Biochemist: The target is glutaminase (glsA) from Synechocystis sp.: MGIGVNSDPKVVHHQSIPKPNAMAIANYRAITTKQWQTWVEAARLQALNGKLPQYIPQLSLVDPGNFALDIGDQNGIIYEAGDTDLTFSLMSVVKPFLWLYILHHRGWQWAEQKVGDRPSHLPFNSVEQLEQDGGYPRNTMVNSGAICLAGHIPGATIEQRCENFLTWLNHTAQCQLWLDQELLASVHSLPNPRNLAIAHLLAAKGYVEDATLALETYNQLCCLSGCLKDLFKLGLMLQCPQPPLQPDTTARVKATMAKAGLYEMSEAFFRRTGFICKSGVSGLILACLPAPSPTIFACYSPPLNEEGNPVAPLALLEFLAEFTSRN

The starting nanobody is: EVQLVESGGGLVQPGGSLRLSCAASGFTFSSYGMAWYRQAPGKGRELVAGIYSGGSTSYADSVKGRFTISRDNAKNTLYLQMNSLRPEDTAVYYCATSTWDSRGTMTFYWGQGTLVTVSS

The two are predicted to dock like this:
């Protein structure tokens, strides 16, 4: 019987957003257009060293040179680049909004009985982590947590559950997201034995009622698609919640993103930069940046690094972090 | 030290073809993606084509179907086959890459460029 190394993450972040460091109140509007253009050129050159995901056929066929960037706040766009009419799937970027949906409708006291708020020490799709934790998912940014929450969306059918979530999200964020049926077919075209095992373990341990319902609802949510404007509005909803969304609810979602939104690098990146991020394998990063005005970074670039984070969006965030730390 | 040397530019009539080459040295060529950029007089530099480390390619809309990027890892050479050339393709063409240096810093490299002039 081995003794695993466990960290206890229940302490600090689920109750508040960490304060920015002394330099982090950045004036992103002071960055010149030429500086932005230089950074975008450099980031896109770095993306040449990335790869498209191979395990979802439709994602492997996109133009790797696709690029779209918006950075802005509630007062408007600060900088925009690329082709903002490009469409993409949310994939894992949907997970913060599934968490937001559950917290908004069921409340924290109910939700914490179903899913934790701790980092995972094993991969995002690990059955082993879920077994070690007795079927209780570590957090909502890993597949076990997201599948668990998807199993609790109300509706008589899988399609109704997805439509209920989609309609709520579109109304609340003022988006025009849609379910991409071709992408969903592509997701179904390859076996995913890890997600299947996760769903069955959740059901066996009583965290969901129906493994198939939970898993297929989750698959459909990952295939919700939109354009850069939709991604930006999703970020604006997290940063500037409007009634009936409560600020405490979006703060909890952002705290989870800070711990787990970028796979293995999440806590270190947040601690260094103050940037609260969620990445998705279609090539997305959505980030909440510290600033006097709540600031949103929304970027699409398909090539991924080996950890599964998009290369160009991450490079841009690194340039921003470096620039603001020196100025 | 990374070096990128472009060649193959010249004067060509509209509808003609050219093949550009970029000889690369000083890094593990097969490990890094490569790109062609161009800069027309009085204009900013623009991406023309990229070849990614995984083998995928991308093209600017203005050149899709006419230009083909390729590489020969045995010769450490990047190519750009340019067909059906138009006067608006007139520019200095640059080969580019980015690599990690010994300090862990991403460093960007550009060649000196080769001039392509498309005119009757």
């Amino acid at each position: 019987m081995g003794i695993g190394v466990n960290s206890d993450p229940k302490v600090v972040h689920h109750q508040s957003i960490p304060k920015p460091n002394a330099m982090a109140i950045a004036n992103y509007r002071a960055i010149t257009t030429k500086q932005w253009q230089t950074w975008v050129e450099a980031a896109r050159l770095q993306a040449l060293n990335g790869k498209l995901p191979q395990y979802i056929p439709q994602l492997s066929l996109v133009d790797p040179g696709n690029f779209a960037l918006d950075i802005g706040d509630q007062n408007g766009i600060i900088y925009e680049a690329g082709d903002t009419d490009l469409t993409f799937s949310l994939m894992s970027v949907v997970k913060p909004f599934l968490w937001l949906y559950i917290l908004h409708h069921r409340g924290w006291q109910w939700a914490e009985q179903k899913v934790g708020d701790r980092p995972s020490h094993l991969p995002f799709n690990s059955v082993e982590q879920l077994e070690q934790d007795g079927g209780y998912p570590r957090n909502t940014m890993v597949n076990s947590g997201a599948i668990c929450l998807a199993g609790h969306i109300p509706g008589a059918t899988i399609e109704q559950r997805c439509e209920n979530f989609l309609t709520w999200l579109n109304h609340t964020a003022q988006c025009q997201l849609w379910l991409d049926q071709e992408l969903l077919a592509s997701v179904h075209s390859l076996p995913n034995p890890r997600n299947l095992a996760i769903a069955h373990l959740l059901a066996a341990k009583g965290y969901v009622e129906d493994a198939t319902l939970a898993l297929e609802t989750y698959n459909q949510l990952c295939c919700l698609s939109g354009c850069l404007k939709d991604l930006f509005k999703l970020g604006l909803m997290l940063q500037c919640p409007q009634p009936p969304l409560q600020p405490d609810t979006t703060a909890r979602v952002k705290a989870t993103m800070a711990k787990a939104g970028l796979y293995e690098m999440s806590e270190a990146f947040f601690r260094r930069t103050g940037f609260i991020c969620k990445s998705g394998v279609s090539g997305l990063i959505l980030a909440c940046l510290p600033a006097p005005s709540p600031t949103i970074f929304a970027c699409y670039s398909p090539p991924l690094n080996e950890e599964g984070n998009p290369v160009a969006p991450l490079a841009l965030l690194e340039f921003l972090a470096e620039f603001t730390s020196r100025n | 030290e990374v070096q990128l040397v472009e060649s193959g530019g010249g004067l060509v009539q509209p509808g003609g073809s050219l093949r550009l080459s970029c000889a690369a040295s000083g890094f593990t060529f097969s490990s890094y993606g490569m790109a062609w950029y161009r800069q027309a007089p009085g204009k900013g530099r623009e991406l023309v084509a990229g070849i990614y480390s995984g083998g995928s390619t991308s093209y600017a809309d203005s050149v899709k179907g006419r230009f083909t990027i390729s590489r020969d890892n045995a010769k450490n050479t990047l190519y750009l086959q340019m067909n059906s050339l138009r006067p608006e393709d007139t520019a200095v063409y640059y080969c580019a890459t980015s690599t990690w240096d010994s300090r862990g810093t991403m460093t960007f490299y550009w060649g000196q460029g080769t001039l392509v002039t498309v005119s009757s």

How does it sit?

Structural biologist: All structures and binding effects here are computed, not measured. Numbering is sequential along each chain, with no antibody scheme.

The binder lies against a target helix. CDR3's Phe108 and Met106 meet target Gln46, with Phe108 also covering target Ala42 and Leu45. Framework Arg45 forms a salt bridge with target Glu41, and CDR2's Tyr52 nestles among target Ala47, Leu48, Pro64 and Pro303.

Biochemist: Following Ser102→Arg/Arg103→Ser/Met106→Phe/Phe108→Tyr, how does the binder compare with the start?

Structural biologist: It is predicted to bind far better and becomes the parent sequence, the basis for further substitutions. Tyr108 keeps the old ring's packing and adds a hydrogen bond to target Gln46, where Phe106 takes over from methionine. Binder positions 102 and 103 make no lasting contact before or after. Better engagement of that glutamine plausibly helps, but no substitution is isolated.

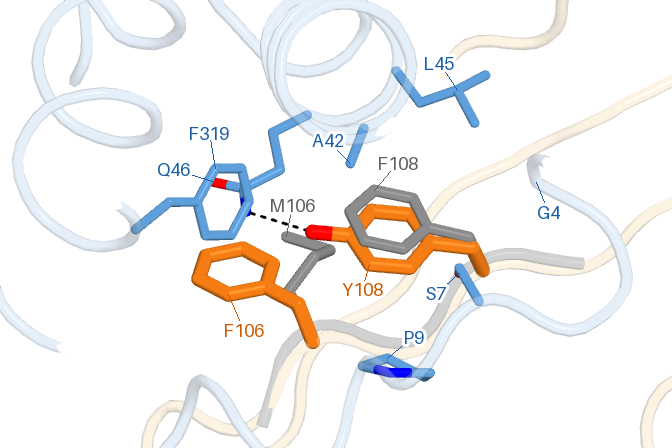
Phe108→Tyr and Met106→Phe near target Ala42, Leu45 and Gln46, with old side chains in gray overlaid on the new pose, new ones in orange and target residues in blue. In every panel, a dashed line is a polar contact in that particular model; the text follows the consensus of the predictions, so the two can differ.

Biochemist: Should Phe106→Leu/Tyr108→Leu be adopted or avoided?

Structural biologist: Avoided, since predicted binding drops sharply. The binder shifts, and Leu106 reaches target Ala42 and Phe319 as well as Gln46. But Leu108 keeps only target Ala42, losing Leu45 and Gln46, and framework Tyr37 leaves the helix. Leucine seems a poor stand-in for these broad rings.

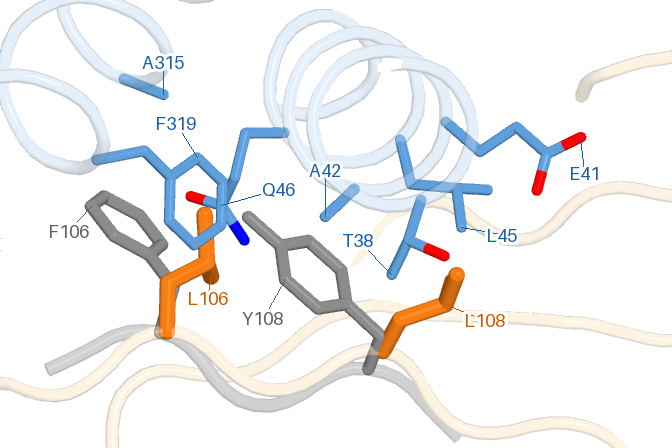
Tyr108→Leu and Phe106→Leu near target Ala42, Leu45, Gln46 and Phe319, with the old binder overlaid on the new pose.

Biochemist: What's the likely effect of Phe106→Trp/Tyr108→Asp?

Structural biologist: Likely no real change, so the parent sequence stays. Asp108 still touches target Ala42 and Leu45 but loses Gln46. Trp106, which has a ring NH, now hydrogen-bonds to that glutamine and reaches target Asn49, perhaps compensating.

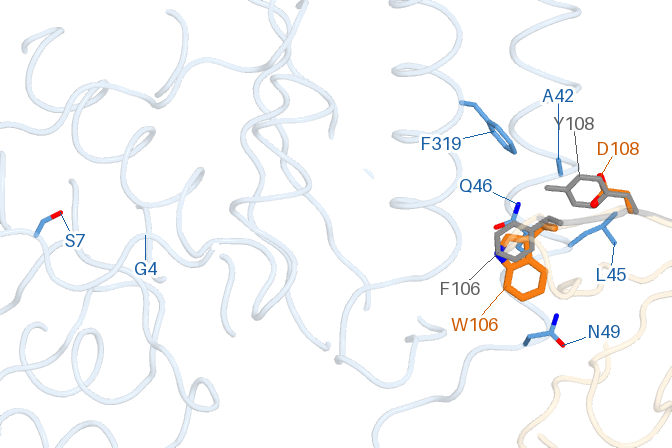
Tyr108→Asp and Phe106→Trp beside target Ala42, Leu45, Gln46 and Asn49.

Biochemist: What does Arg102→Ser/Thr105→Lys/Tyr108→Asp do to the strength of the complex?

Structural biologist: It weakens the modelled complex and is dropped. Binder position 102 stays uninvolved, while Lys105 gains a salt bridge to target Glu322. Asp108 again loses target Gln46, this time without tryptophan to supply a replacement hydrogen bond, which may explain the difference.

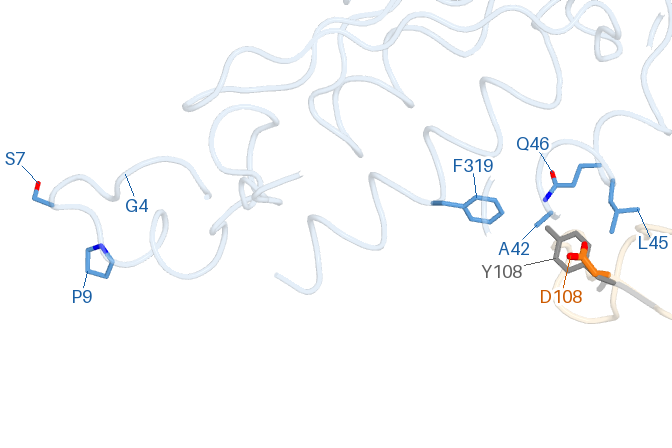
Tyr108→Asp beside target Ala42, Leu45 and Gln46.

Biochemist: Suppose someone swaps in Trp100→Phe/Arg102→Lys/Phe106→Tyr. Upgrade, downgrade or a wash?

Structural biologist: A predicted upgrade, and the new parent sequence. Phe100 rests against target Asn49, whereas tryptophan has no stable partner. Tyr106 keeps the packing against target Gln46, and position 102 remains free. Binder Ser98 also gains a hydrogen bond to target Leu45's backbone. The loop may fit more snugly, though the credit belongs to the set.

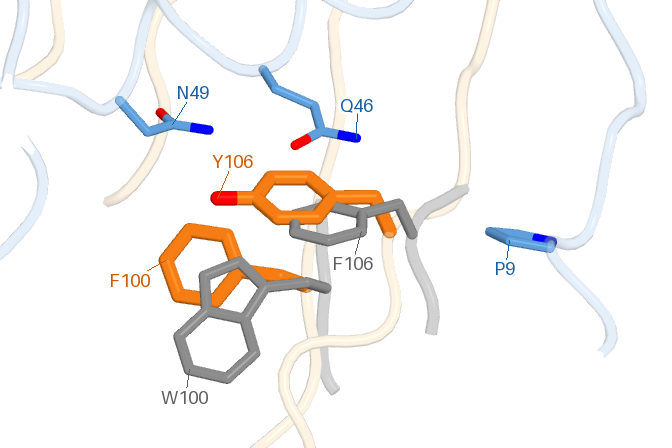
Phe106→Tyr and Trp100→Phe near target Gln46 and Asn49.

Biochemist: Following Phe100→Arg/Tyr106→Trp/Tyr108→Gln, how does binding compare with the parent sequence?

Structural biologist: It is predicted to be comparable, so nothing carries forward. Arg100 loses target Asn49 and Gln108 loses target Gln46, but Trp106 lies against both and hydrogen-bonds to the latter. That may balance things, even as the binder moves and its Lys64 loses a salt bridge to target Asp63.

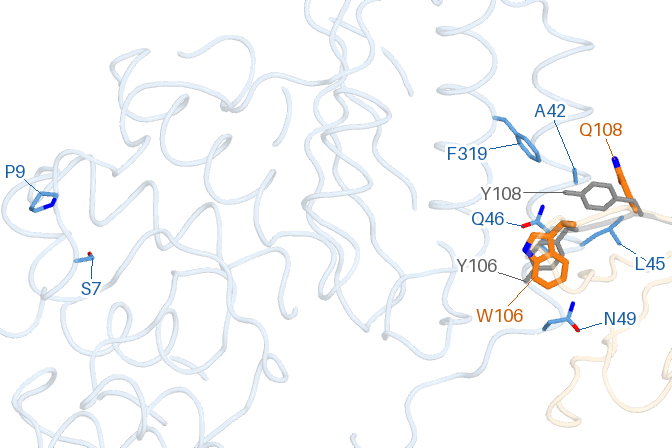
Tyr108→Gln and Tyr106→Trp beside target Ala42, Leu45, Gln46 and Asn49.

Biochemist: Should Met34→Val/Ser98→Gln/Tyr106→Leu be adopted or avoided?

Structural biologist: Avoided, as computed binding falls steeply. Val34, like methionine, only grazes target Leu48. Gln98 trades serine's packing and hydrogen bond at target Leu45 for contact with Gln46, while Leu106 loses its hold on the target. The pose changes, perhaps because glutamine is too long here, though losing the ring could also matter.

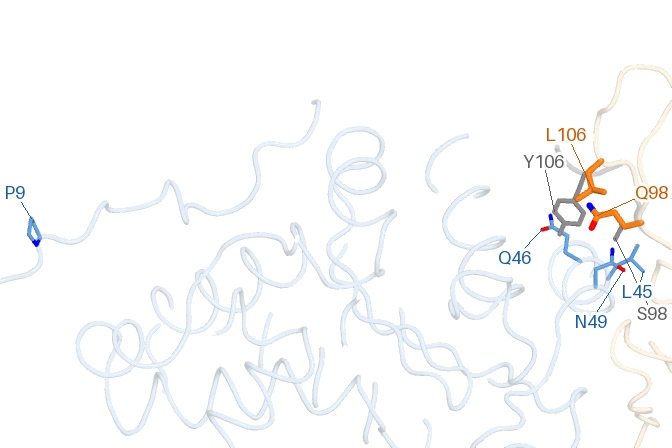
Ser98→Gln and Tyr106→Leu near target Leu45, Gln46 and Asn49.

Biochemist: What's the likely effect of Thr105→Glu/Tyr106→Trp/Tyr108→Gln?

Structural biologist: Little change is expected, and the parent sequence stands. The hydrogen bond to target Gln46 passes from binder position 108 to Trp106. In a shifted pose, Gln108 bonds to target Ser7, Trp106 meets target Lys10 and Asn49, and Glu105 just brushes the target. Losing the salt bridge to target Asp63 may offset these gains.

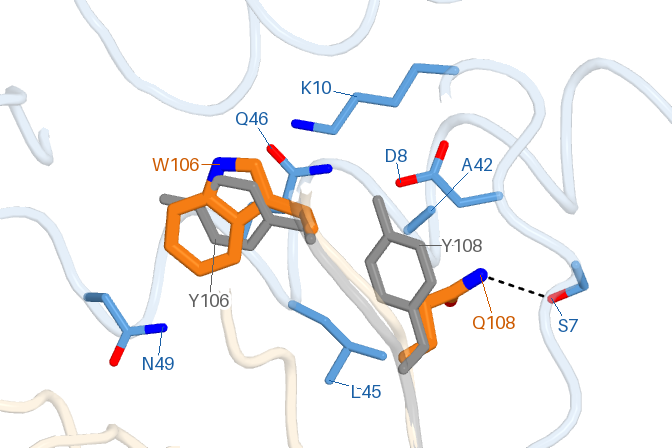
Tyr108→Gln and Tyr106→Trp among target Ser7, Lys10, Gln46 and Asn49.

Biochemist: What does Tyr106→Trp alone do to the complex's strength?

Structural biologist: Nothing notable in the prediction, so it isn't kept. Tryptophan retains the packing against target Gln46 and adds a hydrogen bond, but binder Ala35 and Tyr37 lose their helix contacts. Either ring appears to serve.

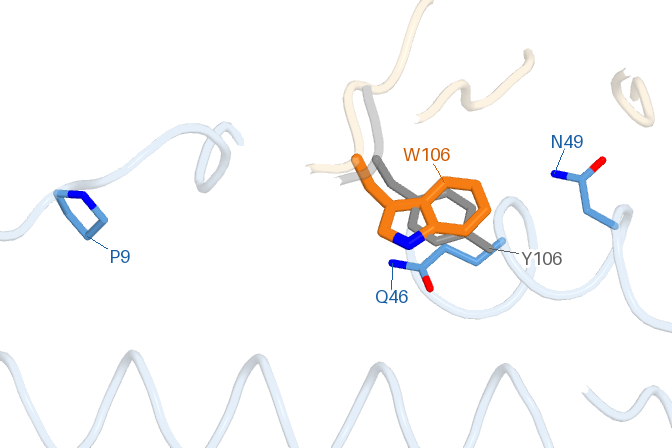
Tyr106→Trp near target Pro9, Gln46 and Asn49.

Biochemist: Suppose someone swaps in Gly50→Ala/Tyr106→Trp/Tyr108→Gln. Upgrade, downgrade or a wash?

Structural biologist: A slight predicted upgrade, making this the parent sequence. Trp106 adds contact with target Asn49, while Gln108 keeps target Ala42 and Leu45 but gives up Gln46. Binder Tyr52 and Ser58 gain hydrogen bonds to target Gly65 and Asp63, respectively. Ala50, like glycine, hardly reaches target Leu48. It might steady CDR2, but its effect isn't isolated.

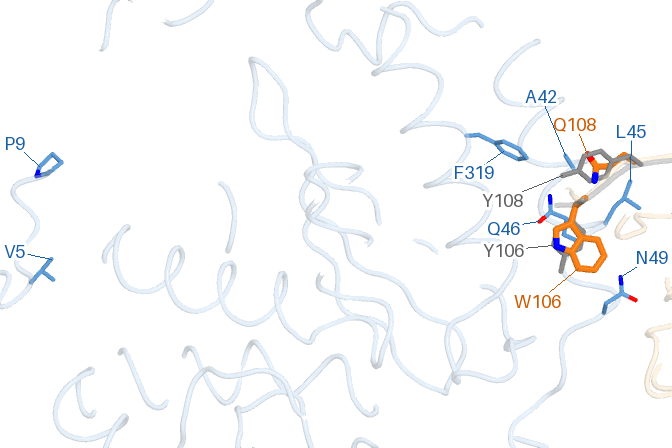
Tyr108→Gln and Tyr106→Trp near target Ala42, Leu45, Gln46 and Asn49.

Biochemist: Following Phe100→Arg/Lys102→Ser/Thr105→Glu, how does the design compare?

Structural biologist: Its predicted binding is comparable, so the parent sequence remains. None of these binder positions holds the target before or after, since Phe100 no longer has a steady contact in this parent. That may be why such different charges are tolerated.

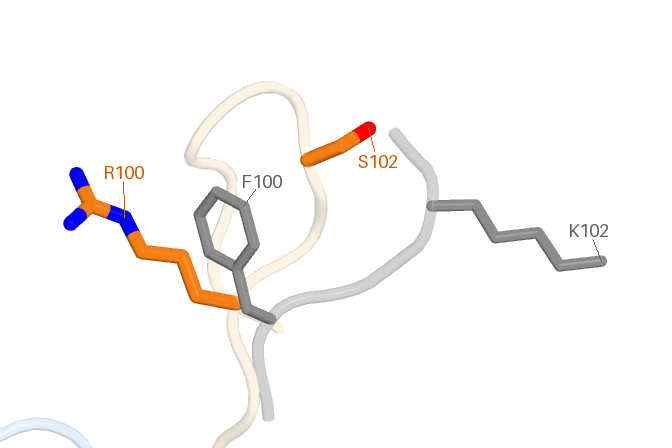
Phe100→Arg and Lys102→Ser, with no target residue close enough to draw.

Biochemist: Should Tyr52→Thr/Thr57→Ile be adopted or avoided?

Structural biologist: Avoided, because predicted binding is far worse. No reliable pose emerges, so the new contacts are unknown. In the parent sequence, Tyr52 fills a hydrophobic patch and hydrogen-bonds to the backbone of target Pro64 and Gly65, whereas Thr57 only skims that proline. Losing tyrosine is the likelier cause, though the substitutions aren't separated.

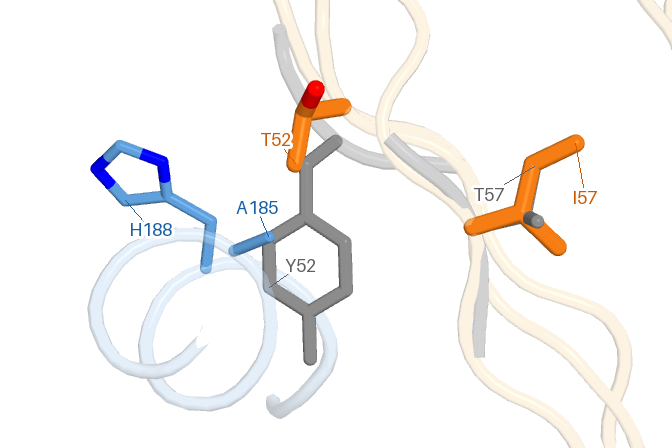
Tyr52→Thr and Thr57→Ile with target Ala185 and His188, the old binder overlaid on the new pose.

Biochemist: What's the likely effect of Ala50→Gly/Trp106→Tyr?

Structural biologist: Likely a slight loss in binding, so it is set aside. Tyr106 keeps target Gln46 but loses Asn49, and binder position 50 stays marginal. Binder Ala35 and Tyr37 regain helix contacts, so the contacts don't clearly explain the dip.

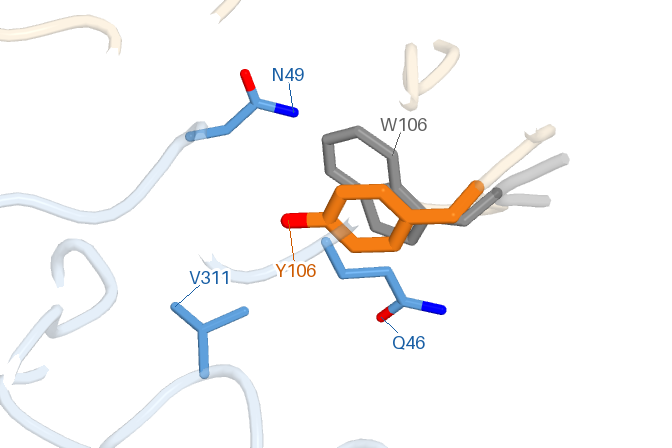
Trp106→Tyr near target Gln46, Asn49 and Val311.

Biochemist: What does Ser58→His do to the complex's strength?

Structural biologist: Nothing notable is predicted, and serine stays. Histidine preserves the hydrogen bond to target Asp63 and exchanges the one to target Gly65's backbone for packing against both, apparently an even trade.

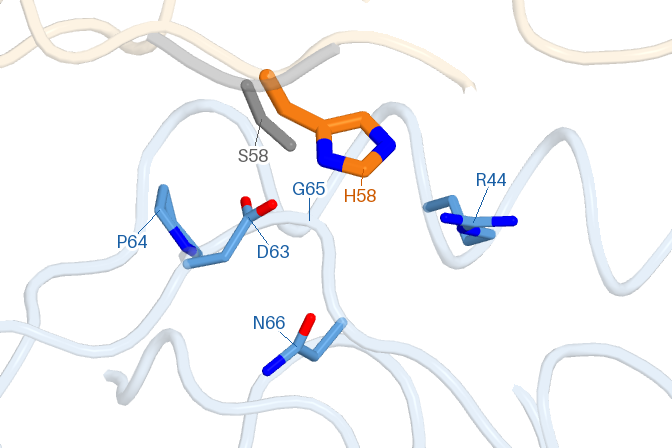
Ser58→His beside target Asp63, Pro64 and Gly65.

Biochemist: Which design comes out best?

Structural biologist: The one carrying Gly50→Ala/Trp100→Phe/Ser102→Lys/Arg103→Ser/Met106→Trp/Phe108→Gln relative to the start. Its predicted binding is far better than the starting design's, and its interface is confidently modelled.

Its sequence is: EVQLVESGGGLVQPGGSLRLSCAASGFTFSSYGMAWYRQAPGKGRELVAAIYSGGSTSYADSVKGRFTISRDNAKNTLYLQMNSLRPEDTAVYYCATSTFDKSGTWTQYWGQGTLVTVSS

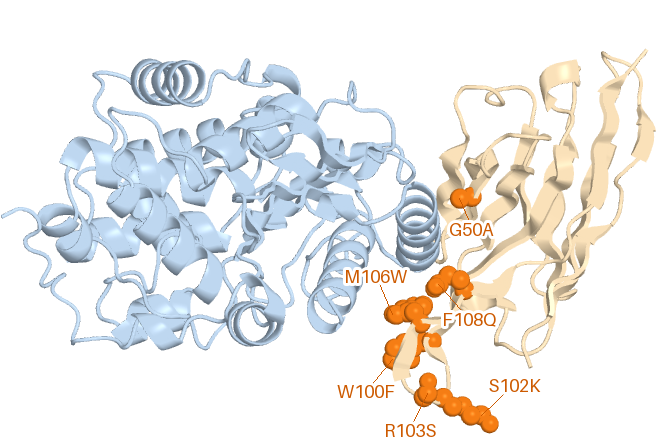
The final complex, with the target pale blue, the binder pale orange and side chains differing from the start as orange spheres.

Biochemist: So what does this target want from a binder?

Structural biologist: The predictions favor covering the target helix from Glu41 to Asn49 and the loop from Asp63 to Gly65. Binder Tyr52 spans both with its ring and hydroxyl. Small binder Ser98 fits against target Leu45, and the backbones of binder Gly33 and Ser98 bond to target Asn49. Binder Arg45 and Lys64 answer the negative charges of target Glu41 and Asp63, and serine or histidine serves at binder position 58.

They also favor an aromatic residue at binder position 106 against target Gln46. Binder position 108 should cover target Ala42 and Leu45, using tyrosine or, alongside Trp106, a polar residue such as glutamine. Binder positions 100, 102 and 105 look comparatively permissive. The predictions disfavor designs with leucine replacing the rings at 106 and 108, glutamine at 98, aspartate at 108 without Trp106, or threonine at 52, though each warning comes from substitutions made in combination.